User: What is the target?

Reply: It is Immunity protein 26, or possibly one domain of it, and the binder is a nanobody.

User: Here are the sequences.

Target: MIDPADIRIGNYVWYYDYNMIEQAFQVEGIYNGYLYNTSLPQSKITLQKANPCILDLDLLRSFGFLAGDPAYQEDPDMYSLKYNRISSVHVKYSNHIFQPHTDSPIGLVPYGLPLVHVHQLQNWYHALTRDELEALY

Starting nanobody: EVQLVESGGGLVQAGGSLGLSCSASGLIFKLYKMGWYRQAPGKQREFVARISPDGSTDYADTVKGRFTISRDNAKNTVYLQMNSLKPEDTAVYYCSSRRYLGPLYWGQGTLVTVSS

What is the site like?

Reply: Numbering sequentially along each chain, it includes target helix residues L57 to L59 and R61 to F63, strand residues such as Y12, W14, I21 and E22, and nearby loops. All structures and binding changes here are computed, not measured in a lab. Each variant is compared with the reference, the best design so far.

User: What does S52->F + R99->K + Y100->V do?

Reply: The starting nanobody has no reliable pose, so these CDR2 and CDR3 residues have no known contacts. Predicted affinity is lower. The variant is also unplaced, leaving the drop unexplained.

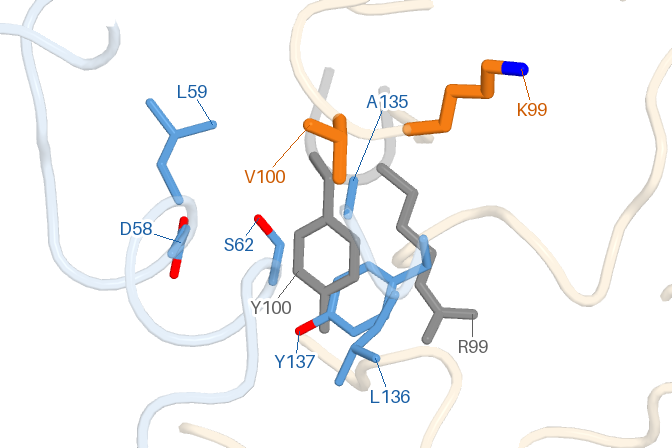
Y100->V and R99->K near target D58, S62 and Y137, with old side chains gray, new ones orange and target residues blue. Dashes in these pictures mark polar contacts in a single prediction; the discussion ignores those that don't recur across predictions.

User: And Y100->G + L101->W?

Reply: Neither CDR3 residue has known contacts. Predicted affinity is far higher, making this the reference. W101 nestles among target Y12, A24, C53, L59, F63, V118 and A135, hydrogen-bonds to S62 and pairs backbones with Y137. The G100 backbone hydrogen-bonds to target D58. The large ring probably fills a hydrophobic pocket, with glycine perhaps letting the loop fit.

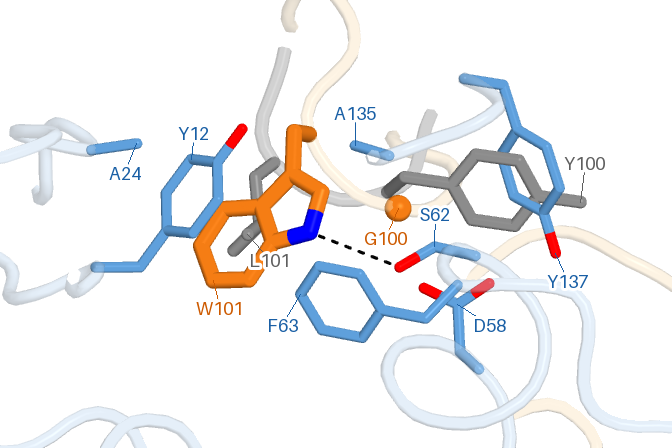
L101->W and Y100->G with target Y12, D58, S62, F63 and Y137.

User: What about S52->I + R99->I?

Reply: S52 grazes target D56, and R99 rests against target Y137. Computed binding goes down sharply, and no dependable pose remains. A branched hydrophobic group may suit neither spot, though either edit could be responsible.

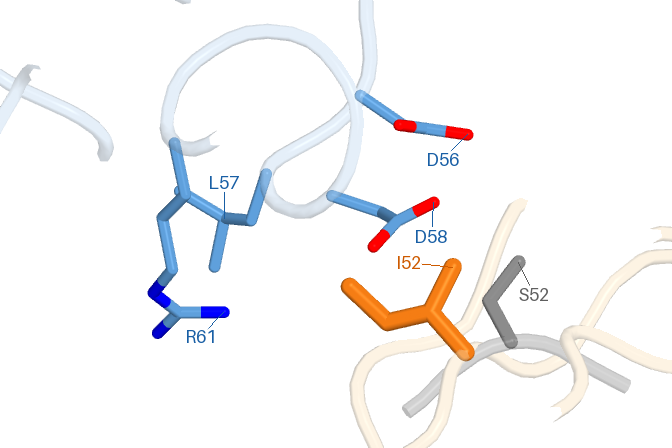
S52->I near target D56, L57, D58 and R61.

User: How does K33->H + S52->H fare?

Reply: K33, in CDR1, forms a salt bridge with target D56 and leans on D58, while S52 brushes target D56. Predicted binding is weaker. H33 hydrogen-bonds to target D58, and H52 finds no lasting partner. Mostly neutral histidine is probably a poor substitute for lysine beside two acids.

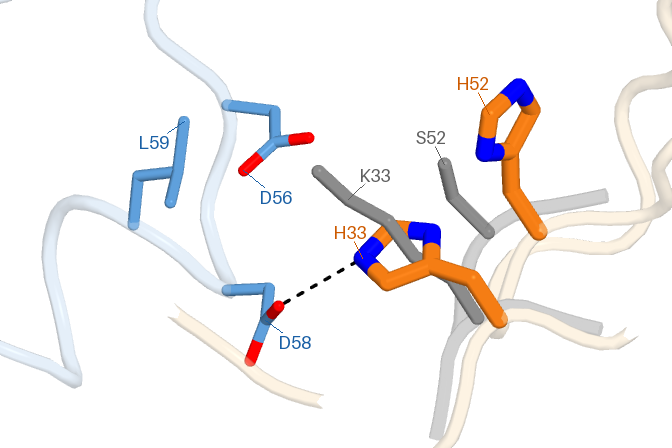
K33->H and S52->H near target D56, D58 and L59.

User: What happens with L31->D?

Reply: L31, in CDR1, only skims target D58. Predicted affinity is essentially unchanged, so the reference stays. D31 is equally peripheral, which may explain it.

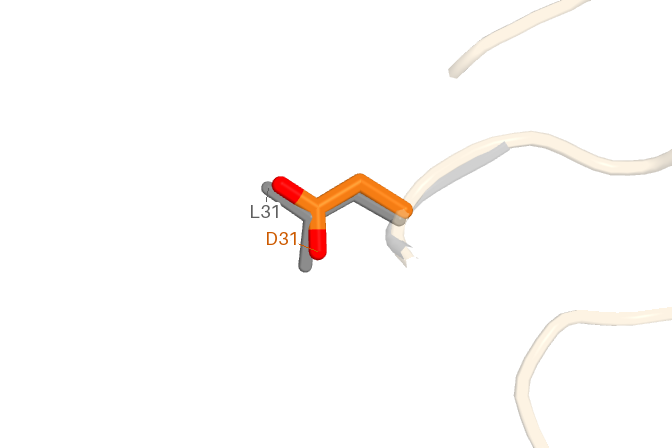
L31->D, with no target residue close enough to draw.

User: And K33->R + R50->I?

Reply: K33 forms a salt bridge with target D56, and CDR2's R50 forms one with target E22. The variant is predicted to bind much more weakly and has no reliable pose. Isoleucine cannot pair with an acid, and arginine may fit differently from lysine, but the effects are inseparable.

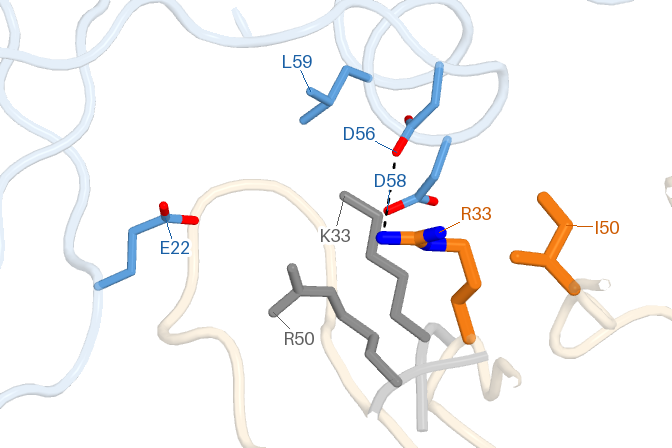
K33->R and R50->I near target E22, D56 and D58.

User: What about L31->I + D54->A + L104->I?

Reply: L31 skims target D58, CDR2's D54 hydrogen-bonds to target Y93, and CDR3's L104 grazes target I21 and E22. Computed binding goes down. Both isoleucines stay marginal and binder R98 gains a salt bridge with target E22, but A54 loses Y93, the likeliest cost.

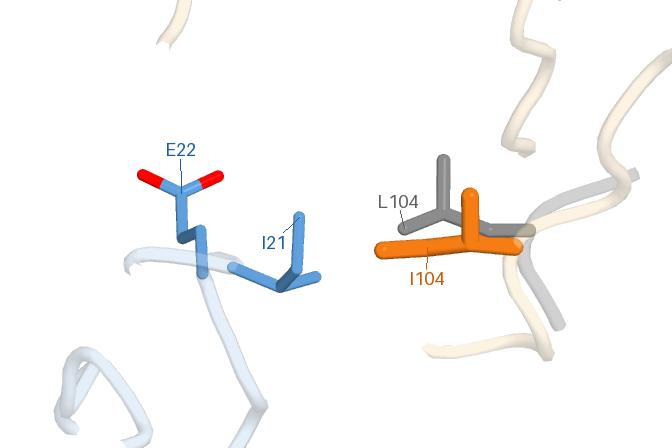
L104->I beside target I21 and E22.

User: What does P53->I do?

Reply: P53, in CDR2, has no consistent target contact. The edit is predicted to be helpful and joins the reference. I53 lies against target L57 and D58, while binder D54 and W101 add packing on target Y93 and Y137, respectively. Isoleucine probably covers helix surface that proline cannot reach.

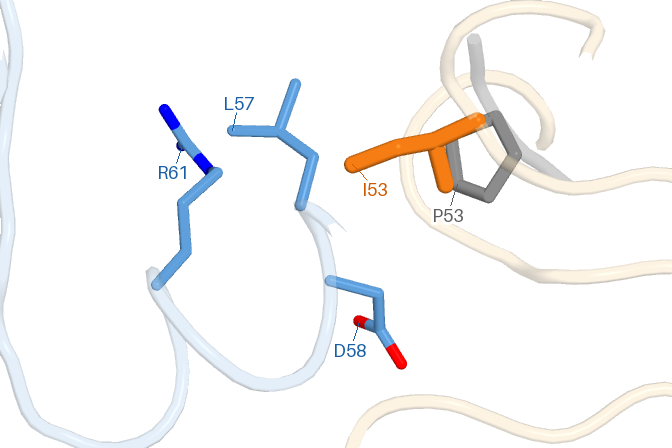
P53->I beside target L57, D58 and R61.

User: How about L31->D + G102->K?

Reply: L31 now grazes target D58 and R61, and CDR3's G102 brushes target Y137. Predicted binding is stronger, and both edits carry forward. D31 forms a salt bridge with target R61, and K102 lies along target Y137, although binder R99 nears the like-charged R61 and W101 loses some packing. L31->D alone made no difference earlier, so the gain may come from K102, or from I53 now positioning D31 for its bridge.

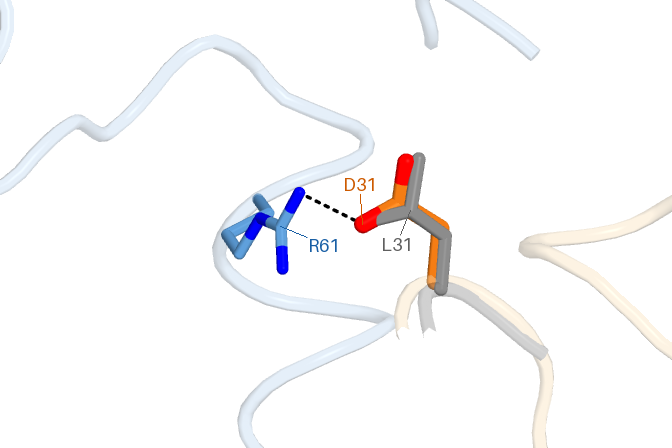
L31->D beside target R61.

User: And S56->T + R98->A?

Reply: Binder S56, in CDR2, skims target Y93 and H96. R98, in CDR3, lies on target W14 and holds E22 by a salt bridge and a hydrogen bond to its backbone. Predicted affinity is lower. T56 hydrogen-bonds to target H96, but A98 loses its partners and W101 leaves target W14. Losing arginine's reach and charge probably outweighs the new bond.

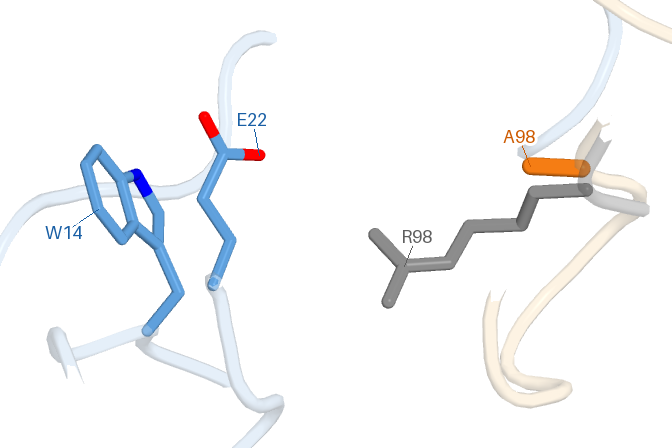
R98->A near target W14 and E22.

User: What comes of R50->K + I53->T?

Reply: R50 only brushes target E22 in this reference, while I53 rests on target L57, D58 and R61. The pair is predicted to be harmful. K50 has no stable contact, T53 hardly reaches the helix, and D31 loses its bridge to target R61. Smaller, polar threonine probably supports this edge less well.

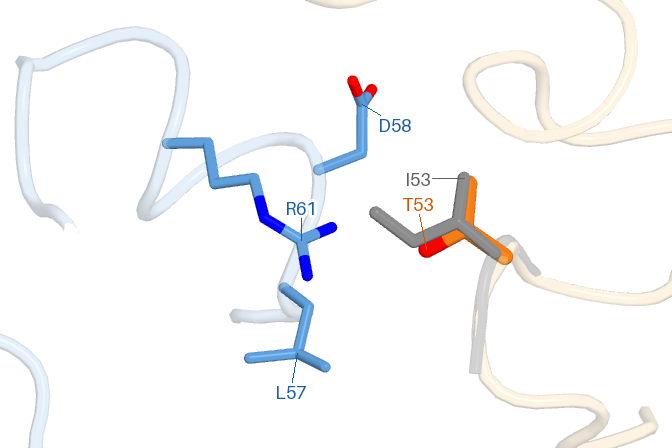
I53->T beside target L57, D58 and R61.

User: What about K33->I + R98->V?

Reply: K33 forms salt bridges with target D56 and D58, and R98 engages target W14 and E22. Predicted binding is far weaker, with no trustworthy pose. Removing two positive charges that face acids is a plausible cause.

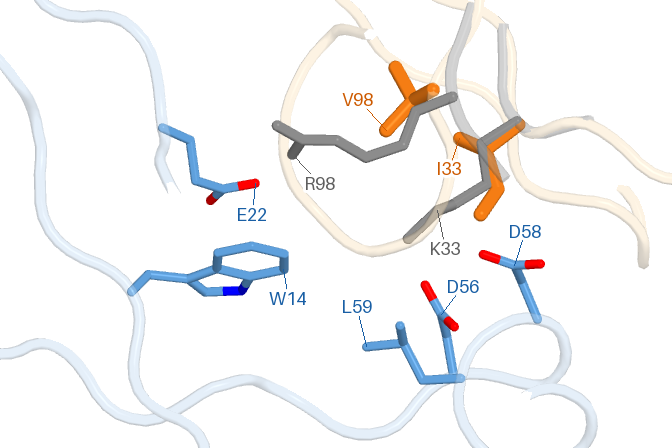
K33->I and R98->V laid onto the reference's pose, near target W14, E22, D56 and D58.

User: And Y32->H + S56->L + L104->P?

Reply: CDR1's Y32 has no regular contact, S56 skims target Y93 and H96, and L104 sits against target I21. This variant is predicted to bind more tightly and becomes the reference. H32 remains free, L56 packs against target H96, P104 keeps target I21, and D54 gains target L57. Extra CDR2 packing may help, or proline may stiffen CDR3, but no edit is isolated.

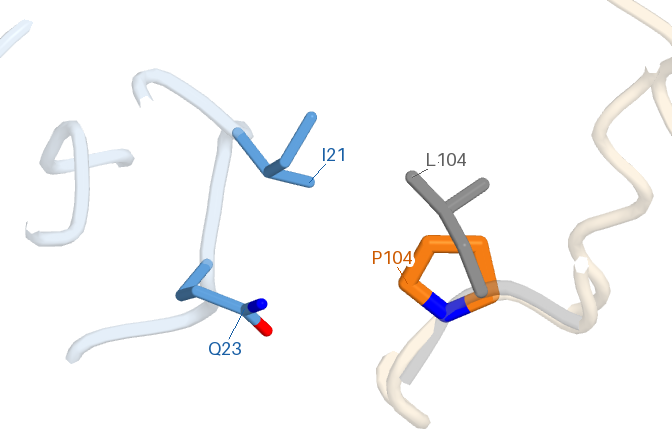
L104->P beside target I21 and Q23.

User: What does I53->P + W101->L do?

Reply: I53 covers the target helix at L57, D58 and R61, and W101 occupies the pocket. Computed binding drops steeply. P53 loses the helix, while L101 keeps target Y12, W14, A24 and L59 but loses C53, F63, V118 and the bonds to S62 and Y137. Leucine probably underfills the pocket, though proline at 53 already fared worse than isoleucine and likely shares the blame.

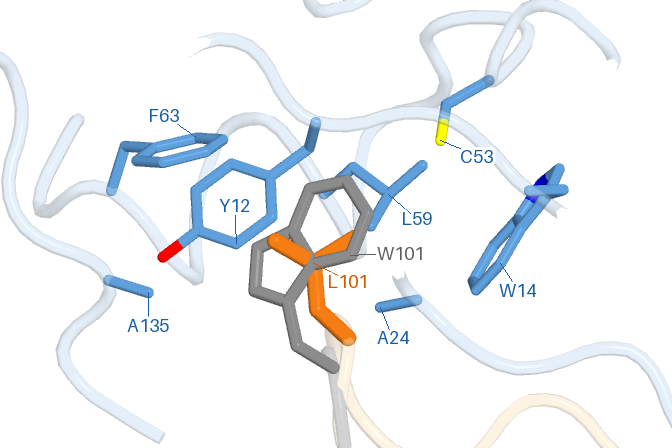
W101->L among target Y12, W14, A24, C53, L59 and F63.

User: How does L56->D + R98->K fare?

Reply: L56 rests on target H96. R98 lies on target W14 and hydrogen-bonds to Q23 and the E22 backbone. Predicted affinity is lower. Binder D56 hydrogen-bonds to target Y93 and H96, but K98 merely grazes target D58, and P104 leaves target I21. Charge alone seems insufficient at 98, as lysine lacks arginine's flat, multiply bonding tip.

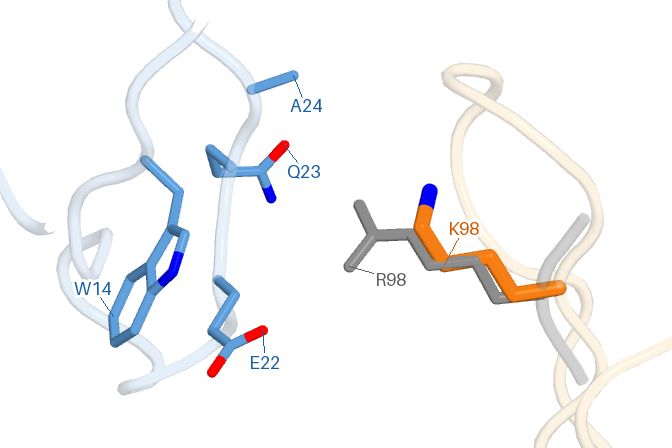
R98->K near target W14, E22, Q23 and A24.

User: Which design is best overall?

Reply: The one carrying L31->D + Y32->H + P53->I + S56->L + Y100->G + L101->W + G102->K + L104->P. It has a confidently modelled interface and far higher predicted affinity than the start.

Its sequence is: EVQLVESGGGLVQAGGSLGLSCSASGLIFKDHKMGWYRQAPGKQREFVARISIDGLTDYADTVKGRFTISRDNAKNTVYLQMNSLKPEDTAVYYCSSRRGWKPPYWGQGTLVTVSS

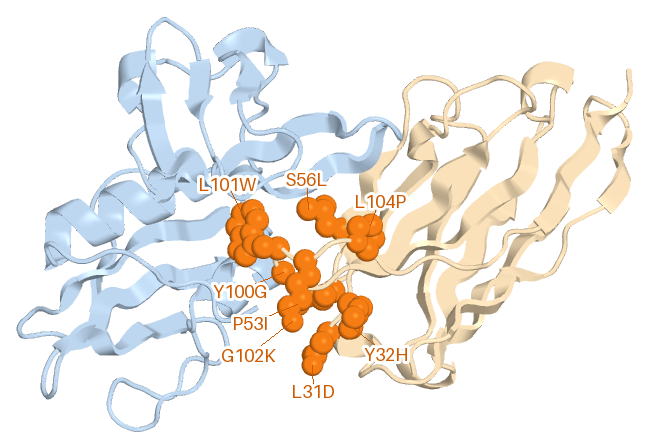
The final complex, with the target pale blue, the binder pale orange and side chains that differ from the start as orange spheres.

User: So what does this target want from a binder?

Reply: The predictions favor tryptophan at 101 in the hydrophobic pocket, preceded by glycine, and isoleucine at 53 against the helix. They favor K33 facing target D56 and D58, R50 facing target E22, and R98 spanning target W14, E22 and Q23. At the rim, D31 pairs with target R61, D54 bonds to target Y93, and L56 covers target H96. Binder Y37, P104 and W106 surround target I21.

Most edits came in groups, so individual credit is tentative. The predictions argue against shrinking 53 or 101, adding bulk at 52, or replacing the basic residues at 33, 50, 98 and 99, even with others of like charge.